The target is ATP synthase subunit 4, mitochondrial, from Mycena rosella.

Target sequence: MGNAISTLQTSLIFGTLSLMPGNTSRYITLGLAFASLAIYAAHHYGPTQRLARLEDVITATEEIMEGAKLDCARDHMTLVERERRLLETKLAASKIQTQILEARDKTWEEYFQAIKEIMEKITECTKDVKGIQTATLLTIEAERQRKLSEGIKDSQDVFNAVVRSPTRHAQLPSRRSDAGRANFLQGSSSI

Starting minibinder sequence: DEDLEDLLDEDEEEDMEKFFSIMELMKEVDPAVTEYLEENGDSPEAVEVATSVMETAIDIFKQFA

The two are predicted to dock like this:
């Protein structure tokens, strides 16, 4: 798998070198081009960038969790457990950063293997955080559905009391003699 | 390897393939350049310069990766 690609890449490098005007300056030019490509690839596709994306997902999930704790009191213990799991992923992300830094001192062969393992850990950790995020969003939406269902029921109860009452002609501007009995859904049905 | 395929979306898989392709290239370039320069009769000093540049590029790659 890597051998076939390496052979083709090696042939392309040899072809390019054969076409360049020959002297020491073309080695410097090749080195600068190679260094530029390496910096670009490292910066845009490397493990540090992927870890930063993971940390962004963690931060977004923390914000969603904070909102859920305010809105979903019925699910408090579930949210506390998910918050604990999220802290465990933050710890894992911190350990991954340590591994990236420690990998810099390795030989290229050891570095290559270390980066493969690091990339796998970042991917797994990202999956775990996205799972926590999705579960928490579902918890929020379930609570929203519960509140809407309660509001629809309360609205139906008011309609039935007004429209189907034998005294449905109780009119404006009559005195309100049973004000304590009206189940007024002021704002609560709309959440 | 199978775990990576199960966990990646399309954009992340493409980016990871690009990154490891560059790492494979960097792994193979130093010995290929050294062999080419020796076969074409370039001076030992030029070989040393080319090798030093490649080692520097690898160190920079590690710092930015």
């Amino acid at each position: 798998m890597g051998n076939a690609i390496s052979t083709l890449q090696t042939s392309l490098i040899f072809g390019t070198l054969s076409l360049m005007p020959g002297n020491t300056s073309r080695y410097i030019t090749l080195g600068l081009a190679f260094a530029s490509l390496a910096i670009y690839a490292a910066h845009h596709y490397g493990p540090t960038q992927r870890l930063a994306r993971l940390e962004d997902v963690i931060t977004a999930t923390e914000e969603i969790m904070e909102g859920a704790k305010l809105d979903c009191a019925r699910d408090h213990m579930t949210l506390v457990e998910r918050e604990r799991r999220l802290l465990e992923t933050k710890l894992a992300a911190s350990k991954i950063q340590t591994q990236i830094l420690e990998a810099r001192d390795k030989t290229w062969e050891e570095y290559f293997q270390a980066i493969k393992e690091i990339m796998e850990k970042i991917t797994e950790c990202t999956k775990d955080v996205k799972g926590i995020q999705t579960a928490t969003l579902l918890t929020i939406e379930a609570e929203r559905q519960r509140k809407l269902s309660e509001g629809i029921k309360d609205s139906q109860d008011v309609f039935n009391a007004v429209v189907r009452s034998p005294t449905r002609h109780a009119q404006l501007p009559s005195r309100r003699s049973d004000a304590g009995r009206a189940n007024f859904l002021q704002g609560s049905s709309s959440i | 390897d199978e775990d990576l395929e199960d966990l990646l979306d399309e954009d992340e898989e493409e980016d990871m393939e690009k990154f490891f392709s560059i790492m494979e290239l960097m792994k193979e370039v130093d010995p290929a350049v050294t062999e080419y320069l020796e076969e074409n009769g370039d001076s030992p000093e030029a070989v040393e310069v080319a090798t030093s540049v490649m080692e520097t590029a690898i160190d920079i790659f590690k710092q930015f990766a």

All structures and outcomes here are computed predictions, not laboratory measurements.

## Variant 1

The binder mutations Asp15Glu, Ile22Val, Lys27Pro and Ile58Met are together predicted to be helpful. Glu15 retains the packing on target Tyr45 and the salt bridge to target Arg53. As the binder shifts, residue 22 moves from target Ala41 to Ala38. Pro27 and Met58 still lie against target Trp108, although Pro27 gives up a salt bridge to target Glu109. The gain cannot be assigned to one mutation, and all four enter the baseline, the best design so far.

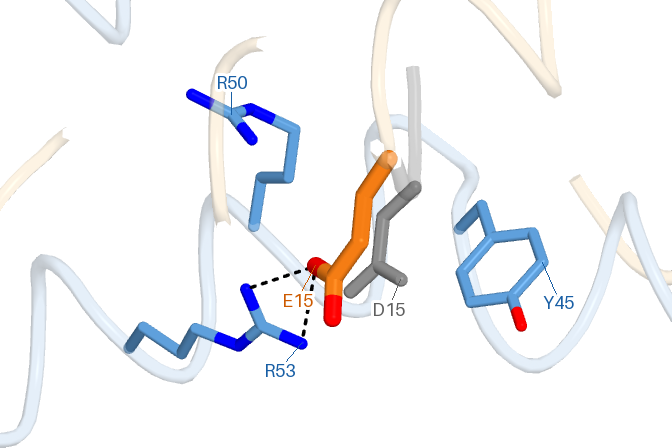
Asp15Glu beside target Tyr45, Arg50 and Arg53, with the old side chain gray, the new one orange and target residues blue. The close-ups each come from a single predicted structure, whose polar contacts are dashed; the text goes by what most predictions agree on, which may be fewer bonds.

## Variant 2

With Lys18Ile, Phe19Glu, Phe20Trp and Lys62Ala, predicted affinity is far lower, and no reliable binding pose emerges. In the baseline, the binder's Phe19 and Phe20 cover a largely nonpolar target surface that includes Ile115 and Met119. Placing a charge there is probably costly, though the other mutations may contribute. The baseline is kept.

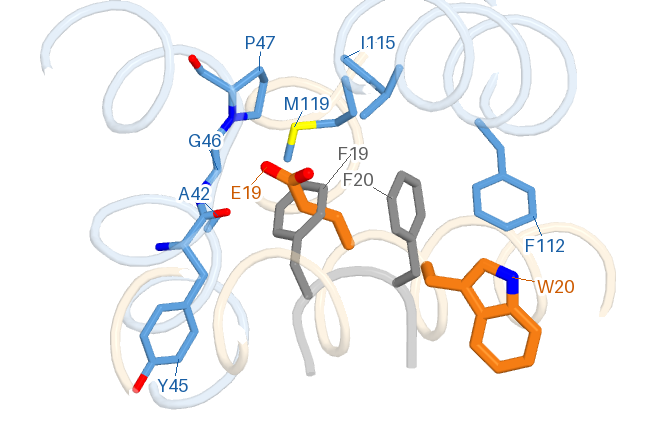
Phe19Glu and Phe20Trp laid onto the baseline pose, near target Tyr45, Pro47, Phe112, Ile115 and Met119.

## Variant 3

Phe19Met, Leu37Ile, Ala57Gly and Lys62Ser are predicted to be very harmful as a set and are dropped. The binder has no dependable placement. Methionine is nonpolar but lacks the broad ring of Phe19, serine cannot match the reach of Lys62 toward target Arg104 and Lys106, and glycine may loosen the binder's second helix.

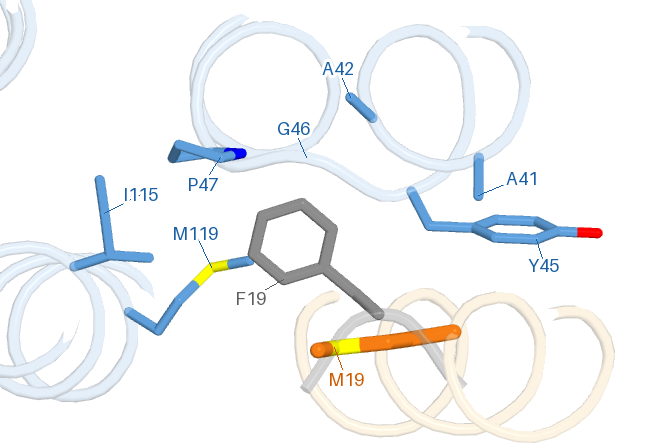
Phe19Met laid onto the baseline pose, among target Ala42, Tyr45, Pro47, Ile115 and Met119.

## Variant 4

Combining Glu12Tyr with Phe61Met gives much lower predicted affinity, so the baseline stands. Tyr12 keeps a backbone hydrogen bond to target Arg50 and adds packing on target Arg50 and Thr126. Met61 gains target Ile39 but loses Tyr111. The new contacts may fail to make up for an aromatic ring beside target Trp108 and Tyr111.

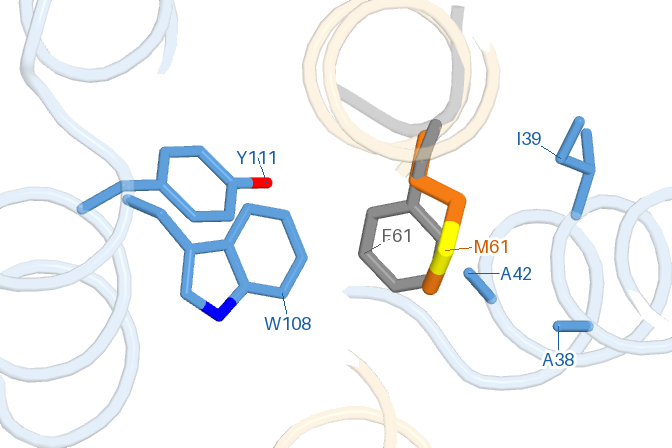
Phe61Met with target Ala38, Ile39, Ala42, Trp108 and Tyr111.

## Variant 5

Met23Leu and Tyr36Trp are jointly predicted to be harmful and are not retained. Leu23 touches the same target residues as methionine, Trp108, Tyr111, Phe112 and Ile115, but the backbone hydrogen bond to Trp108 disappears. Trp36 rests on target Tyr27 without the former hydrogen bond. Branched leucine or bulky tryptophan may simply fit less well.

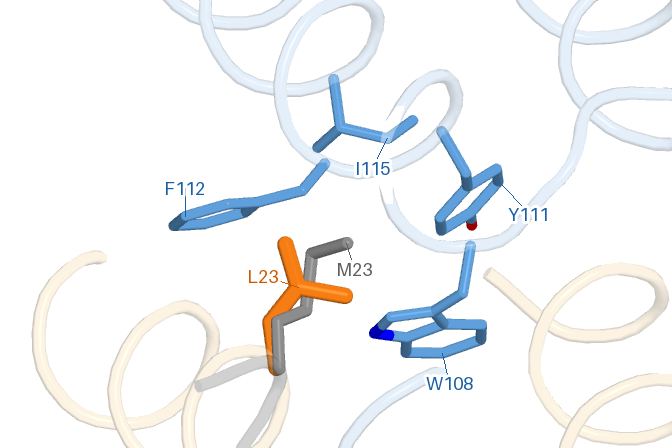
Met23Leu against target Trp108, Tyr111, Phe112 and Ile115.

## Variant 6

Predicted affinity falls sharply with Phe61Glu and Phe64Arg, leaving the baseline in place. No convincing complex is modelled. Both mutations replace an interface ring with a charge. Glu61 seems especially ill suited to the site formed by target Ala38, Ala42, Trp108 and Tyr111, which offers no opposite charge.

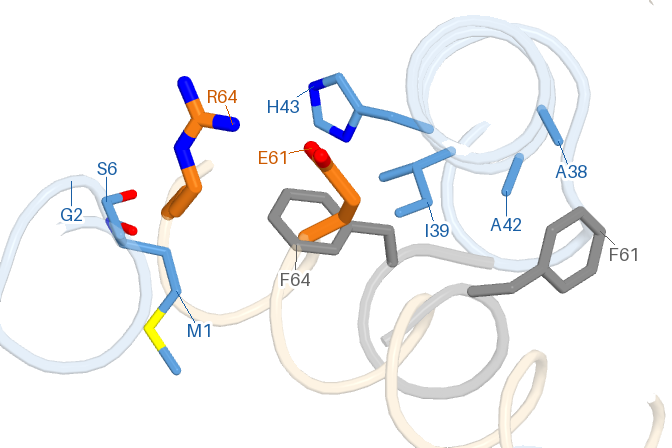
Phe61Glu and Phe64Arg laid onto the baseline pose, near target Ala38, Ile39, Ala42 and His43.

## Variant 7

The set Glu12Met, Phe19Gln, Phe64Leu and Ala65Met is predicted to be strongly harmful and is discarded. The pose becomes uncertain. Polar glutamine is a plausible mismatch for the site of binder Phe19, and a larger residue 65 could disturb the binder's backbone hydrogen bonds to target Thr48.

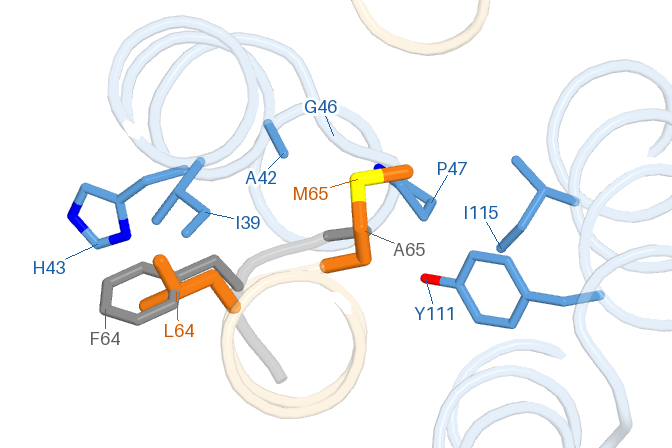
Ala65Met and Phe64Leu near target Ile39, Ala42, His43, Pro47 and Tyr111.

## Variant 8

For Val49Thr, Gln63Tyr, Phe64Gln and Ala65His, predicted affinity is far below that of the baseline, which is retained. The binder finds no trustworthy position. Its Val49 only grazes target Ile28 in the baseline, so suspicion falls on the C-terminus, where Gln63 and Ala65 hydrogen-bond through their backbones to target Arg104 and Thr48, respectively. Larger side chains may crowd this end.

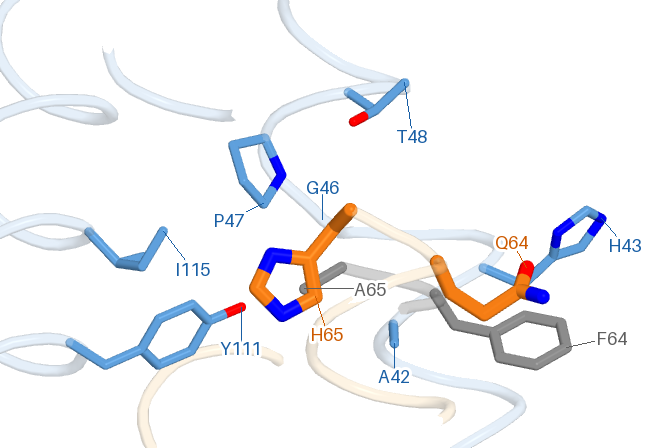
Ala65His and Phe64Gln near target Ala42, His43, Pro47 and Thr48.

## Variant 9

Thr56Asn with Phe61Tyr is predicted to be harmful, and neither is kept. Binder residue 56 has no lasting target contact in either form. Tyr61 preserves the packing of phenylalanine and adds target Ile39, so the contacts do not explain the decline. A buried hydroxyl, or asparagine's low helix propensity, could be responsible.

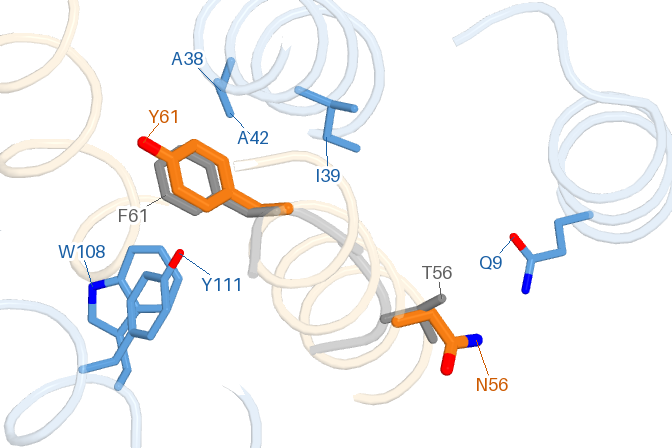
Phe61Tyr and Thr56Asn, with target Ala38, Ile39, Ala42, Trp108 and Tyr111.

## Variant 10

Lys18Gln and Tyr36Phe are predicted to be harmless, with no clear gain, so the baseline is unchanged. Gln18 largely withdraws from target Tyr45, while Phe36 packs on target Tyr27 without a hydrogen bond. Binder Glu15 gains a salt bridge to target Arg50. The hydroxyl of residue 36 appears dispensable here, making its loss a weak explanation for variant 5.

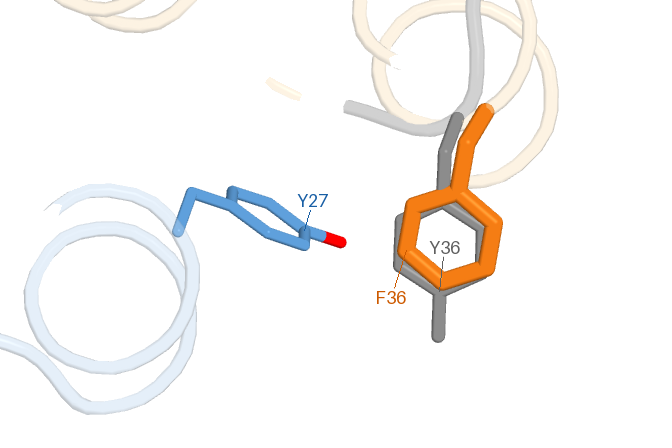
Tyr36Phe next to target Tyr27.

## Variant 11

Glu15Ala, Tyr36Arg, Ala57Ser and Lys62Glu lower predicted affinity and are set aside. Ala15 cannot form the salt bridge to target Arg53. Glu62 stays against target Trp108 and Tyr111 but loses the hydrogen bonds to target Arg104 and Lys106. Arg36 loses its hydrogen bond to target Tyr27, and Ser57 only brushes target Ala35 and Ile39. The missing polar links at 15 and 62 may outweigh the packing gained elsewhere.

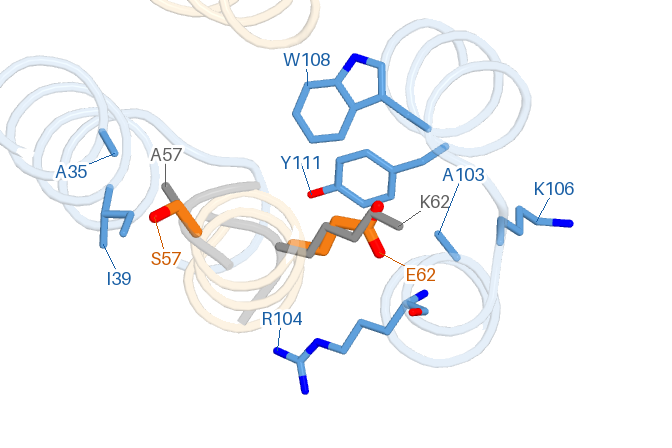
Lys62Glu and Ala57Ser, with target Ala35, Ile39, Arg104, Lys106, Trp108 and Tyr111.

## Variant 12

The single mutation Pro31Ile is predicted to be helpful and joins the baseline. Neither residue makes steady contact with the target, so the effect is presumably indirect: isoleucine restores a backbone NH and may settle the binder's first helix. Elsewhere, binder Leu37 gains packing on target Thr24, and binder Glu15 forms a salt bridge with target Arg50.

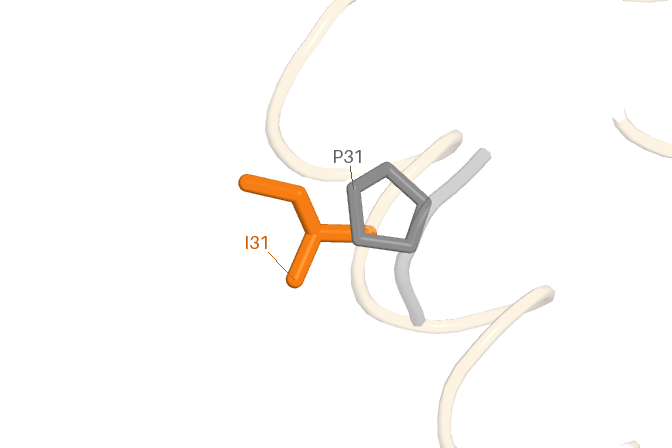
Pro31Ile, with no target residue close enough to be drawn.

## Variant 13

Val53Ser leaves predicted affinity about the same and is not adopted. The binder's valine only skims target Leu32, and serine makes no steady contact, suggesting that this position contributes little in this pose. The salt bridge from binder Glu15 to target Arg50 also disappears at no evident cost.

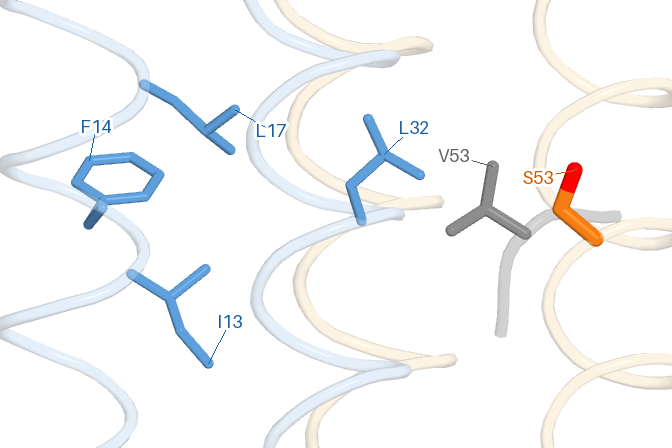
Val53Ser near target Ile13, Phe14, Leu17 and Leu32.

## Variant 14

With Ala57Pro and Phe64Asn, predicted affinity is higher, and both pass into the baseline. Whereas Ala57 only grazes target Ala35 and Ile39, Pro57 packs on target Phe34. Asn64 releases target Ile39 but keeps His43. The binder shifts, bringing its Phe19 and Val22 against target Ala41. Proline may reshape the second helix favorably, although its effect is not isolated. The ring at 64 seems expendable, so its loss alone is unlikely to explain variants 6 to 8.

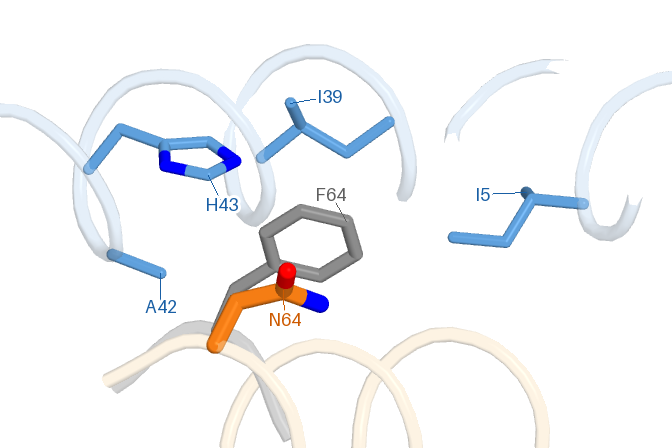
Phe64Asn near target Ile39, Ala42 and His43.

## Variant 15

Leu8Trp, Glu39Thr, Val49Leu and Phe61Met are predicted to be very harmful in combination and are not carried forward. Trp8 remains marginal at target Lys130, and Leu49 gains packing on target Thr24 and Tyr27. Thr39, however, loses the hydrogen bonds to target Asn23 and Tyr27, and Met61 loses its backbone hydrogen bond to target Tyr111. The recurrence of Phe61Met in a large decline again suggests that the ring matters.

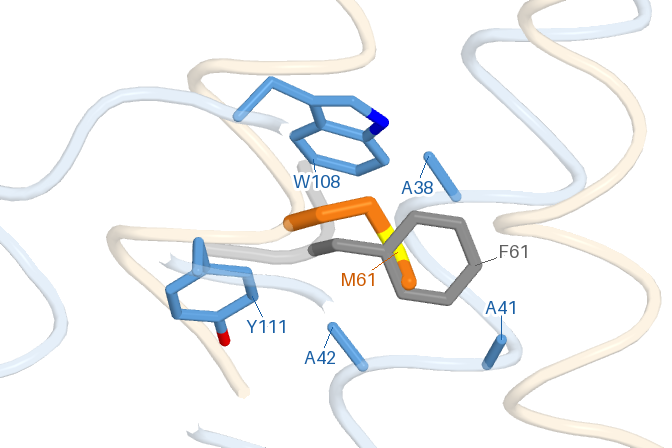
Phe61Met with target Ala38, Ala41, Ala42, Trp108 and Tyr111.

## Final design and target preferences

The best design is variant 14, which carries Asp15Glu, Ile22Val, Lys27Pro, Pro31Ile, Ala57Pro, Ile58Met and Phe64Asn. Its predicted affinity is far higher than that of the starting design, and its interface is modelled with confidence.

Final sequence: DEDLEDLLDEDEEEEMEKFFSVMELMPEVDIAVTEYLEENGDSPEAVEVATSVMETPMDIFKQNA

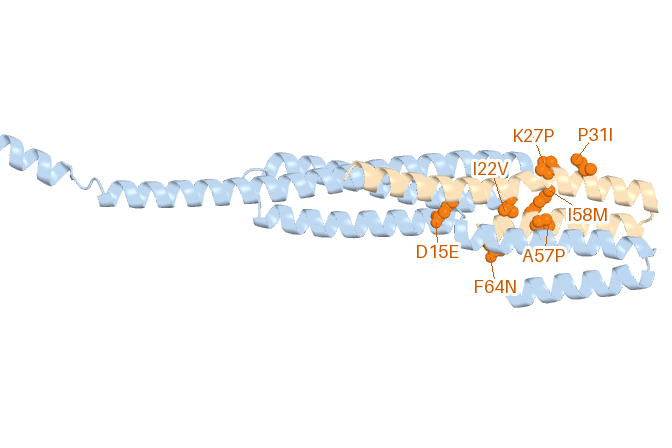
The final complex, with the target pale blue, the binder pale orange and side chains that differ from the start as orange spheres.

The predictions favor a nonpolar core built around two binder phenylalanines: Phe19 against target Tyr45, Pro47, Ile115 and Met119, and Phe61 against target Ala38, Trp108 and Tyr111. Every variant replacing either fares worse, though always alongside other mutations. Binder Phe20, Met23, Met26 and Met58 extend this core across target Phe112 and Trp108.

Around the core, the predictions favor an acidic binder residue 15 for target Arg53, Lys62 reaching target Arg104 and Lys106, and a small residue 65 whose backbone meets target Thr48. An aromatic ring of modest size at binder position 36 suits target Tyr27, with binder Glu39 hydrogen-bonding nearby. Binder positions 53 and 64 can accept small polar residues.

The changes to avoid appear to be polar or charged groups at binder positions 19 and 61, loss of either ring, and added bulk at position 65. Proline depends on its setting: the predictions favor isoleucine over it at binder position 31, yet accept it at 27 and 57, where it packs on target aromatic rings.